# Redesigning a Three-Helix Minibinder Against a Resolvase HTH Domain

## The starting design and how it sits

The target is a bacterial resolvase HTH domain-containing protein; helix-turn-helix domains commonly bind DNA. The binder is a 74-residue minibinder built from three helices. All structures and outcomes here are computed, and no experiment has yet tested them.

Target sequence: MTPQEAKTILDFLADGVNPETGEVLSGQNLYNQPRIIRALFLASSALEVRTRKEMKKKGLPANAGKPWSEEEDNRLLAAYDGGLPIPELAEAHGRTRSAISSRLVKFGRLEEDAAVSRRA

Starting design: PGFKSPEDVIRAVDKIYELAEKEGLDPSVAALMIIVAVLSYQAKTDPSLRGILTSAREELAEVLAEFEREKANQ

Modelled complex:
């Protein structure tokens, strides 16, 4: 069970809804209690924070290792030619800085030596 | 744990937050304990929740075992 899955379950429970079926839960007296409402809210917030931390700790951008499409290549080149620096390109494309530099070298926007120097 | 009334769940939730503050539990661990408490109560009347409850208990057991190992190393 991931923190994101756990947060989804908590959000359904806070609404008094069965997270498996989508139907209204029986025993609604529990979900009207101020202590329970506050506890479920705090728990959901904690899991949101944990989810953000785990994404940062894993260190892998969302698209790392995925093949490049022509559409994504065009977005990369347009943004680079528009002056976006490599760290921002990496974030925008969900890829490592090394992947961005290598792709720009392939399209002739960077020289091989400059790309290596920036990755160090 | 098995709960017979909403009041039992409320007491468990209060105890979970007290324990988390006292022992320095990660807030996400406390959240998982709350999921188990609420589902333990709700699954008594809704068997469709038993799969999610089992998964939450297994995850909680793993996380608590890790916490106890870290605490023992201090």
């Amino acid at each position: 069970m991931t923190p994101q899955e756990a947060k989804t379950i908590l959000d359904f429970l806070a609404d008094g809804v069965n997270p498996e079926t989508g139907e209204v839960l029986s025993g609604q007296n529990l979900y009207n209690q101020p202590r329970i409402i506050r506890a479920l809210f705090l728990a959901s917030s904690a899991l949101e924070v944990r989810t953000r931390k785990e994404m940062k700790k894993k260190g892998l951008p969302a698209n790392a290792g995925k093949p490049w499409s022509e559409e994504e290549d065009n977005r990369l080149l347009a943004a680079y030619d528009g002056g976006l620096p490599i760290p921002e390109l990496a974030e925008a494309h969900g890829r490592t800085r090394s992947a961005i530099s290598s792709r720009l070298v392939k399209f002739g926007r960077l020289e091989e030596d400059a790309a290596v120097s920036r990755r160090a | 744990p098995g709960f017979k009334s909403p009041e039992d769940v409320i007491r468990a939730v209060d105890k979970i937050y007290e324990l988390a503050e006292k022992e320095g539990l990660d807030p996400s661990v406390a959240a998982l304990m709350i999921i188990v408490a609420v589902l333990s109560y709700q699954a008594k009347t809704d068997p469709s929740l038993r799969g999610i409850l089992t998964s939450a208990r297994e995850e909680l057991a793993e996380v608590l075992a890790e916490f106890e190992r870290e605490k023992a190393n201090q």

Helix 1 of the binder lies along the target's Leu30, Arg35, Ile36 and Ala39, with binder Asp14 forming a salt bridge to target Arg35. Helix 2 runs through the middle. Its Ala31, Ile35, Val38 and Leu39 cover a greasy surface made by the target's Ala6, Leu10, Leu13, Ala43 and Leu47, while its Gln42 and Thr45 hydrogen-bond around target Tyr31 and Ser26. Helix 3 reaches the target's Met1, Ile9 and the loop from Asn18 to Glu20.

Each variant below is compared with the parent, the best design so far, which at first is the starting design.

## Q42I/A56Y

The binder with Q42I/A56Y should bind the target less avidly than the parent, so the parent stays. In the parent, Gln42 on helix 2 packs against target Leu25 and Tyr31 and hydrogen-bonds to Tyr31 and the backbone of Ser26. Ala56 on helix 3 touches target Met1. The model does not place the variant reliably, so its new contacts cannot be read. Isoleucine cannot make glutamine's hydrogen bonds, which may contribute, but the larger Tyr56 may matter too.

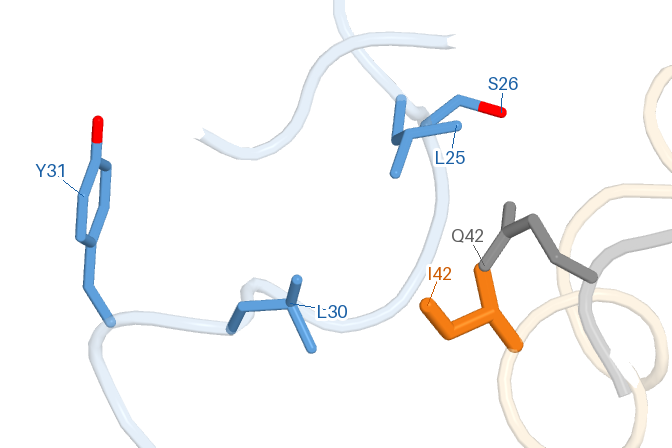
Q42I near target residues Leu25, Ser26, Leu30 and Tyr31, with the old side chain in gray, the new one in orange and the target's residues in blue. The close-ups each come from a single predicted structure, whose polar contacts are dashed; only those that persist from model to model count as bonds in the text.

## V38W/T45S

After V38W/T45S, the binder is predicted to bind more loosely, and the parent is kept. Both positions are on helix 2: Val38 packs against target Leu13 and Tyr31, and Thr45 hydrogen-bonds to target Ser26. Serine keeps the hydroxyl, whereas tryptophan is far bulkier than valine, so crowding at position 38 is a plausible cause. The variant's own pose is too uncertain to confirm it.

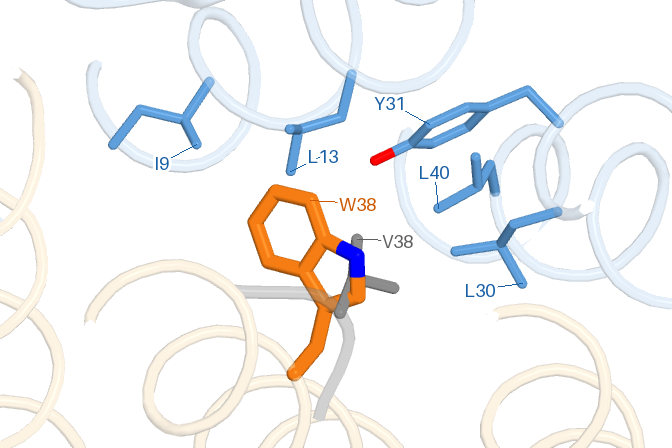
V38W laid onto the parent's pose, near target residues Ile9, Leu13, Leu30, Tyr31 and Leu40.

## I35L

With I35L, predicted binding improves greatly over the parent, and this variant becomes the new parent. Residue 35, in the middle of helix 2, packs against target Ala6 and Leu10 both before and after. Nearby, binder Ile34 gains contact with target Ala39, while Tyr17 loses a hydrogen bond to that residue's backbone and Val38 leaves target Leu13. Leucine is as greasy as isoleucine but differently branched, so a better fit is possible; the contacts alone do not explain so large a gain.

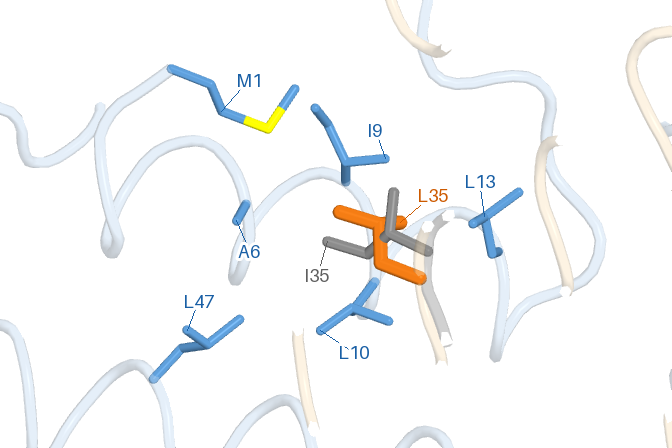
I35L near target residues Met1, Ala6, Ile9, Leu10, Leu13 and Leu47.

## V13I/V63L

For V13I/V63L, the predicted binding is improved relative to the parent, and both edits are carried forward. Val13 on helix 1 only grazes target Ile36 and Ala39; Ile13 packs properly against Ala39. On helix 3, Val63 has no lasting contact, and Leu63 merely brushes target Arg50. Elsewhere, binder Ser55 now hydrogen-bonds to the backbone of target Met1, and Glu66 forms a salt bridge with Arg50. The larger isoleucine probably fills space better, but the pair was tried only together, so the credit cannot be divided.

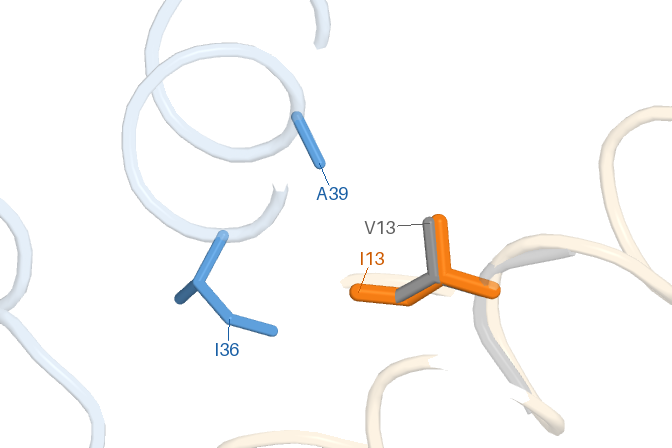
V13I near target residues Ile36 and Ala39.

## P6N

The binder with P6N should bind the target about as avidly as the parent, which therefore stays. Pro6, near the start of helix 1, packs against target Asn29 and Leu30. Asn6 keeps only the Leu30 contact, and binder Val9 loses its hold on target Ile36. Such small losses appear to cost little at this edge of the interface.

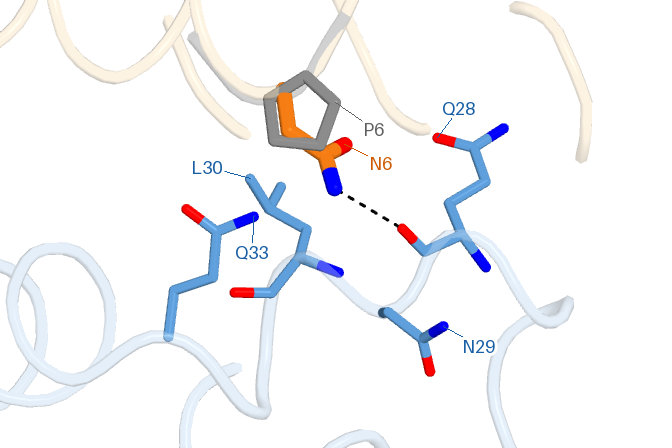
P6N near target residues Gln28, Asn29, Leu30 and Gln33.

## Q42L

After Q42L, the binder is predicted to bind much more loosely, and the parent is retained. Gln42 packs against target Leu25 and Tyr31 and hydrogen-bonds to Tyr31. The variant yields no trustworthy placement. Here the edit stands alone: leucine is similar in size but cannot hydrogen-bond, which suggests that the polar group matters. The Q42I/A56Y result is consistent with this.

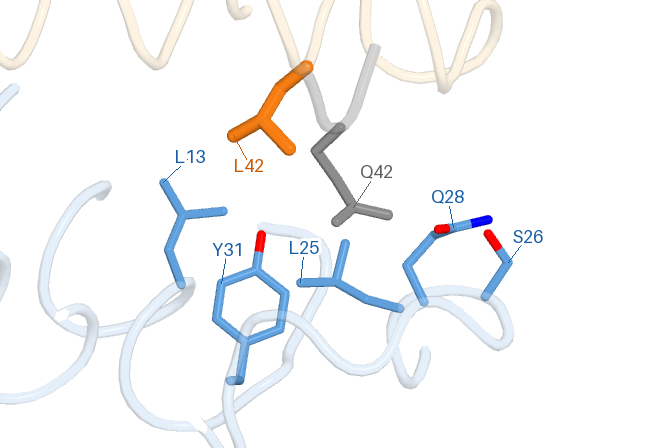
Q42L laid onto the parent's pose, near target residues Leu13, Leu25, Ser26, Gln28 and Tyr31.

## I10E/S48E

With I10E/S48E, predicted binding deteriorates sharply versus the parent, which remains in place. On helix 1, Ile10 packs against target Gln33, Arg35 and Ile36; Glu10 keeps only Ile36. On helix 3, Ser48 hydrogen-bonds to target Asn18, and Glu48 retains that bond while also packing against Asn18 and Thr21. Binder Leu49, however, loses Asn18. The larger, charged Glu48 may disturb its neighbor, but this pair cannot show which edit does the harm.

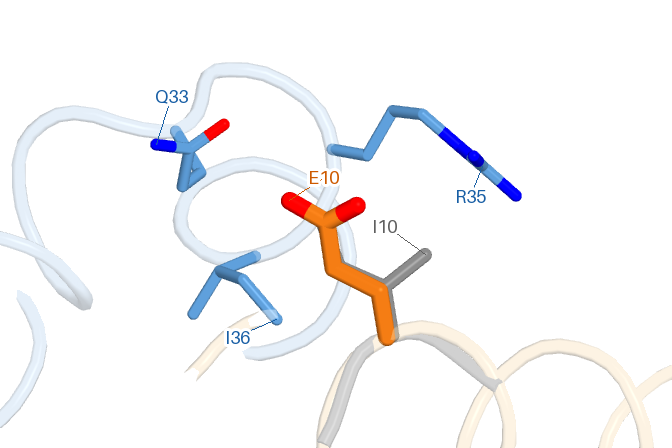
I10E near target residues Gln33, Arg35 and Ile36.

## S55I

For S55I, the predicted binding is weakened relative to the parent, and the edit is not kept. Ser55 on helix 3 both packs against target Met1 and hydrogen-bonds to its backbone. Ile55 still packs there but has no polar group to make the bond. Binder Asp46 gains a hydrogen bond to the backbone of target Ser26, which evidently does not compensate in the model.

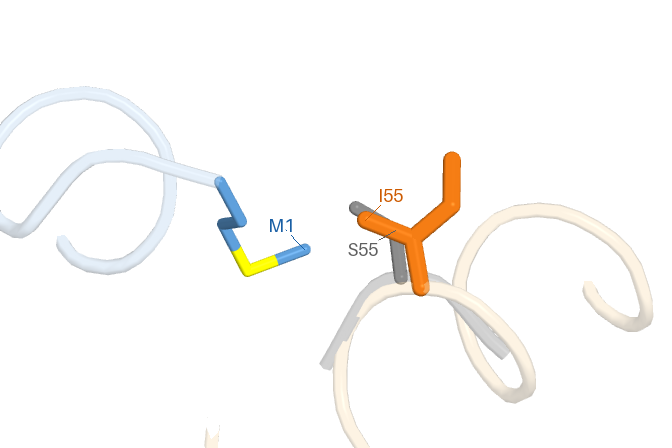
S55I near target residue Met1.

## L32I/L35R

The binder with L32I/L35R should bind the target far less avidly than the parent, so the parent stands. Both positions are on helix 2: Leu32 packs against target Leu47, and Leu35 against target Ala6 and Leu10. The variant has no dependable pose. Arginine puts a charge where the surroundings are greasy, a likely problem, though the effect of L32I cannot be separated from it.

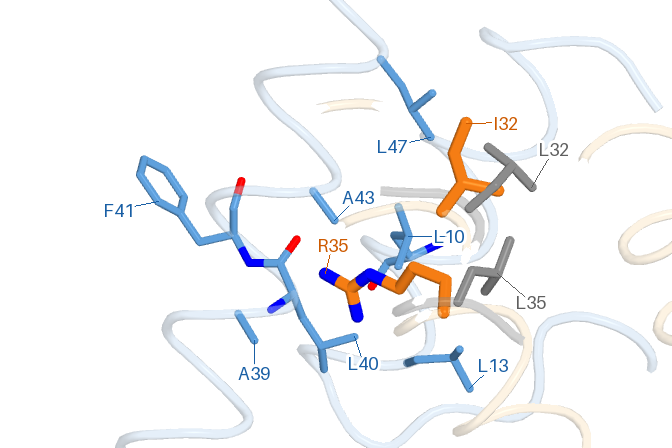
L32I/L35R laid onto the parent's pose, near target residues Leu10, Leu13, Ala39, Leu40, Phe41, Ala43 and Leu47.

## L32F/D46H

After L32F/D46H, the binder is predicted to bind more loosely, and the parent is unchanged. Phe32 spreads from target Leu47 onto Met1, Pro3 and Ala6 as well. In the loop after helix 2, His46 gives up Asp46's hydrogen bond to target Ser26 and packs against Leu25. Two contacts vanish on helix 3: Ser55 with the backbone of target Met1, and Glu66 with Arg50. The bulkier phenylalanine may gain its contacts at their expense.

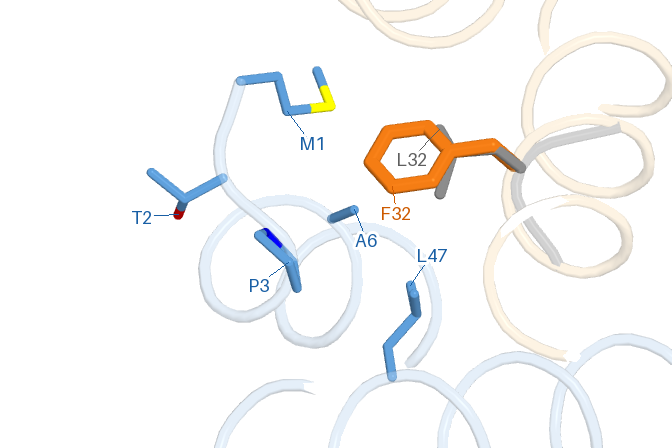
L32F near target residues Met1, Thr2, Pro3, Ala6 and Leu47.

## D46H/I52L

With D46H/I52L, predicted binding holds steady versus the parent, and neither edit is adopted. His46 again trades the hydrogen bond to target Ser26 for packing against Leu25. On helix 3, Leu52 keeps all of Ile52's partners: target Ile9, Pro19 and Glu20. Leucine and isoleucine are similar in size and greasiness, which fits the small effect. Since D46H is tolerated here, L32F becomes the likelier culprit in the previous variant.

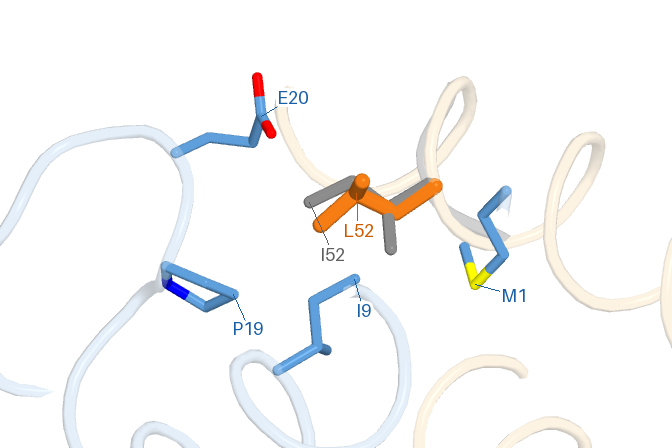
I52L near target residues Met1, Ile9, Pro19 and Glu20.

## I10E

For I10E, the predicted binding is about unchanged relative to the parent, which is kept. Glu10 holds on to target Ile36 but loses the packing against Gln33 and Arg35, just as it did beside S48E. Its negative charge near the positive Arg35 might offset the lost greasy contact, although no salt bridge is seen. Because this edit alone does little, the earlier sharp loss points to S48E or to the combination.

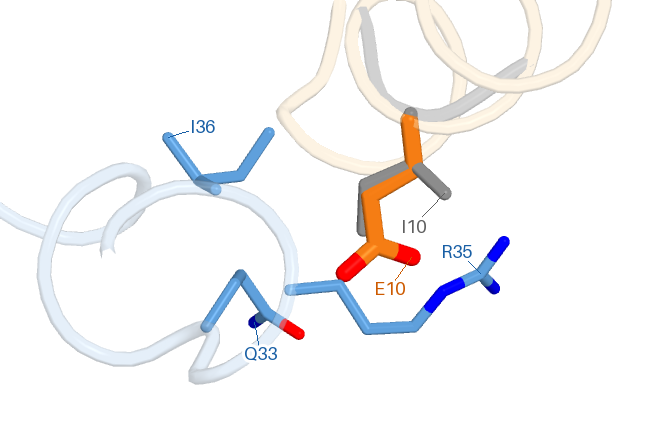
I10E on its own, near target residues Gln33, Arg35 and Ile36.

## A31L/S55M

The binder with A31L/S55M should bind the target far less avidly than the parent, so neither edit is kept. Ala31 on helix 2 packs against target Ala43 and Leu47; Ser55 packs against target Met1 and hydrogen-bonds to its backbone. No reliable pose emerges for the variant. Leucine may be too large for alanine's place, and methionine cannot replace serine's hydrogen bond, but the two effects are not separated.

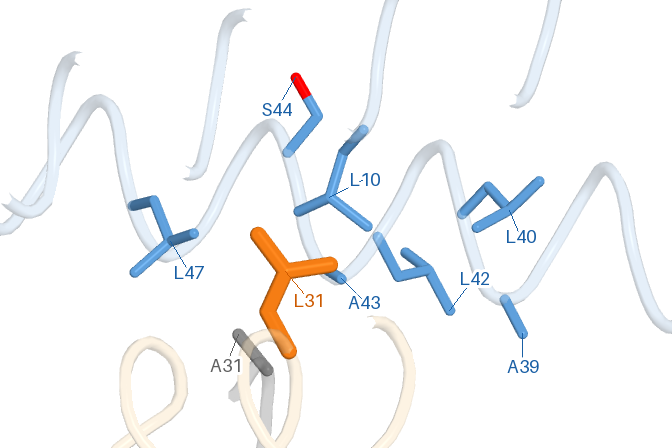
A31L laid onto the parent's pose, near target residues Leu10, Ala39, Leu40, Leu42, Ala43, Ser44 and Leu47.

## V9Y

After V9Y, the binder is predicted to bind much more loosely, and the parent remains. Val9 on helix 1 packs against target Leu30 and Ile36, while Tyr9 just grazes Leu30. Binder Ile13 and Ile34 both lose target Ala39, and Ser28 loses its hydrogen bond to Arg50; Tyr17 gains only Leu42. The bulk of tyrosine probably forces the helix to shift.

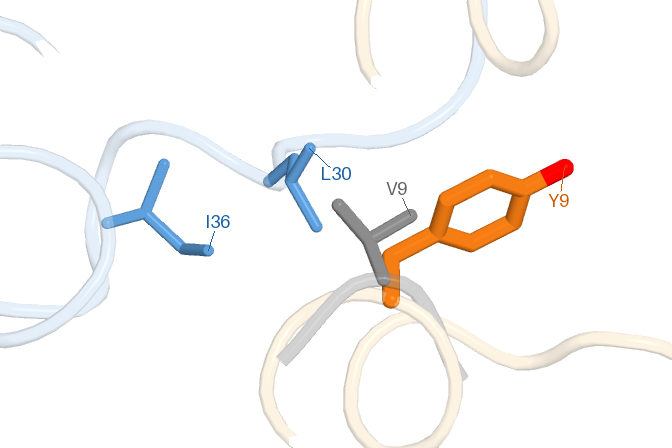
V9Y near target residues Leu30 and Ile36.

## D46Y/E59W

With D46Y/E59W, predicted binding deteriorates versus the parent, which is retained. Tyr46 packs against target Glu23 and Leu25 and hydrogen-bonds to the backbone of Ser26. On helix 3, Trp59 extends from target Met1 to Thr2, Pro3, Leu47 and Arg50. Meanwhile, binder Leu32 loses Leu47 and Ser28 its hydrogen bond to Arg50. The large aromatic Trp59 may displace these neighbors, so added contact need not mean better predicted binding.

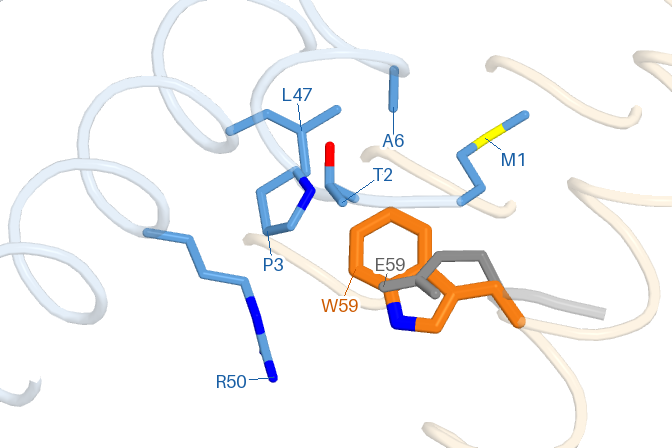
E59W near target residues Met1, Thr2, Pro3, Ala6, Leu47 and Arg50.

## P27L/I34V

For P27L/I34V, the predicted binding is far weaker relative to the parent, and the parent stays. At the start of helix 2, residue 27 only skims target Ala46 before and after. Ile34 packs against target Ala39 and Ala43, whereas the smaller Val34 reaches only Ala43. Tyr17 gains hydrogen bonds to the backbones of both alanines, but Val9 loses Ile36 and Ser55 loses the backbone of Met1. These shifts do not clearly explain so large a drop, nor which edit causes it.

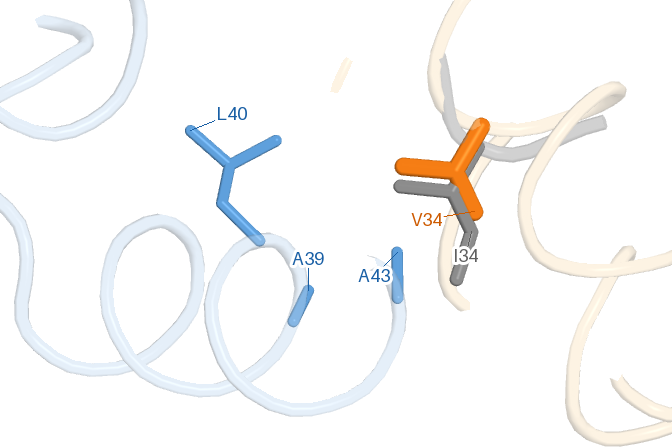
I34V near target residues Ala39, Leu40 and Ala43.

## Y41R/L63F

The binder with Y41R/L63F should bind the target less avidly than the parent, which is kept. Tyr41 on helix 2 packs against target Leu30; Arg41 makes no lasting contact. Phe63 packs against target Arg50 more firmly than Leu63 does, but Ser55 loses its bond to the backbone of Met1. Swapping an aromatic ring for a charged chain beside Leu30 is a likely cost, though L63F may share the blame.

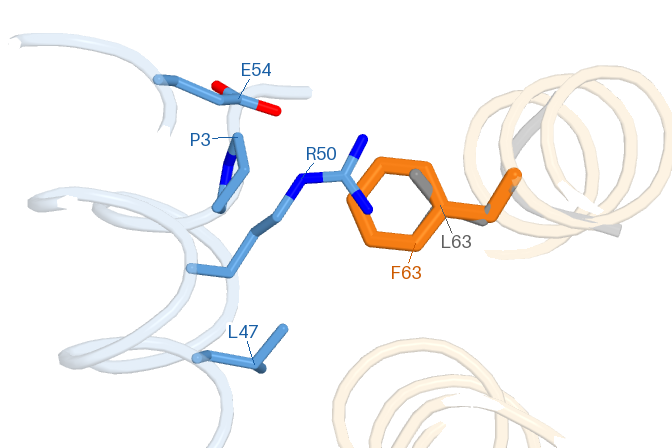
L63F near target residues Pro3, Leu47, Arg50 and Glu54.

## L39Q/L49S

After L39Q/L49S, the binder is predicted to bind much more loosely, and neither edit is carried on. Leu39 on helix 2 packs against target Leu13, which Gln39 scarcely reaches. Leu49 on helix 3 packs against target Asn18 and Pro19, and Ser49 touches nothing steadily. A new salt bridge from binder Asp26 to target Arg50 does not rescue the variant. Losing two greasy side chains at once is a plausible cause.

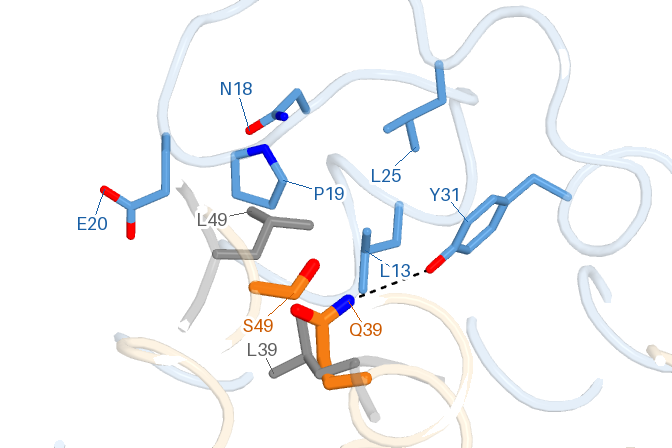
L39Q/L49S near target residues Leu13, Asn18, Pro19, Glu20, Leu25 and Tyr31.

## L39Y/E66W

With L39Y/E66W, predicted binding deteriorates sharply versus the parent, which is not replaced. Leu39 packs against target Leu13, and Glu66, late in helix 3, forms a salt bridge with target Arg50. The variant's pose is unreliable. Tryptophan has no negative charge to pair with Arg50, and tyrosine is bulkier than leucine; either change could contribute.

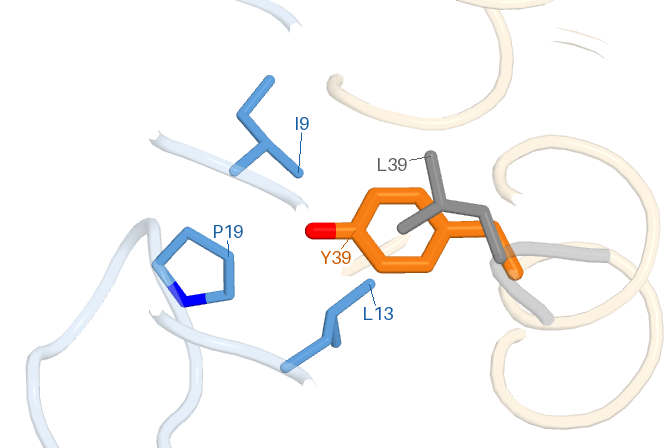
L39Y near target residues Ile9, Leu13 and Pro19.

## The final design

The best design overall is the starting sequence with I35L/V13I/V63L, and it is predicted to bind far better than the start.

Final design: PGFKSPEDVIRAIDKIYELAEKEGLDPSVAALMILVAVLSYQAKTDPSLRGILTSAREELAELLAEFEREKANQ

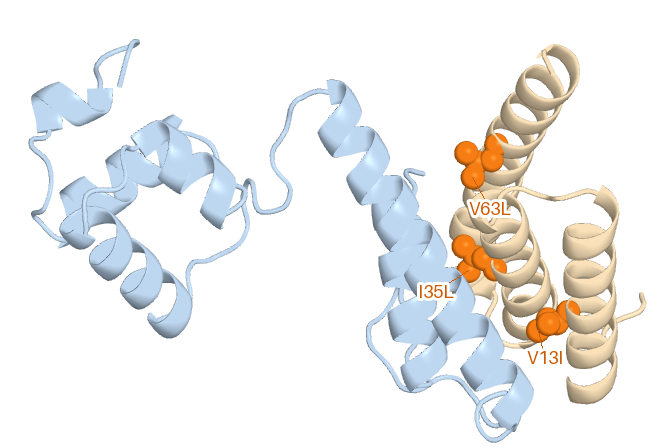
The whole final complex, with the target in pale blue, the binder in pale orange and the side chains that differ from the start as orange spheres.

## What this target wants from a binder

The predictions favor a greasy, closely fitted helix 2. Leucine at position 35, against target Ala6 and Leu10, is the clearest gain. Leucine also looks best of the residues tried at 32 and 39, facing target Leu47 and Leu13, although that evidence comes from paired edits. Small Ala31 and modest Val38 are safer than the bulky replacements tested, again only in pairs.

Polar groups matter at particular points. Gln42 should stay, since leucine alone is predicted to cost much beside target Tyr31. Ser55 suits the backbone of target Met1, and Glu66 offers a charge to Arg50. Position 46 is more forgiving, as histidine is tolerated there in one pairing.

On helix 1, Val9 should not grow into tyrosine, while isoleucine at 13 is favored as part of a pair. Positions 6 and 10 tolerate the single changes tried. On helix 3, Leu49 is worth keeping, and leucine can stand in for Ile52.

Above all, the predictions advise against bulky aromatics in tight places, charge on the greasy center, and new contacts bought by disturbing old ones.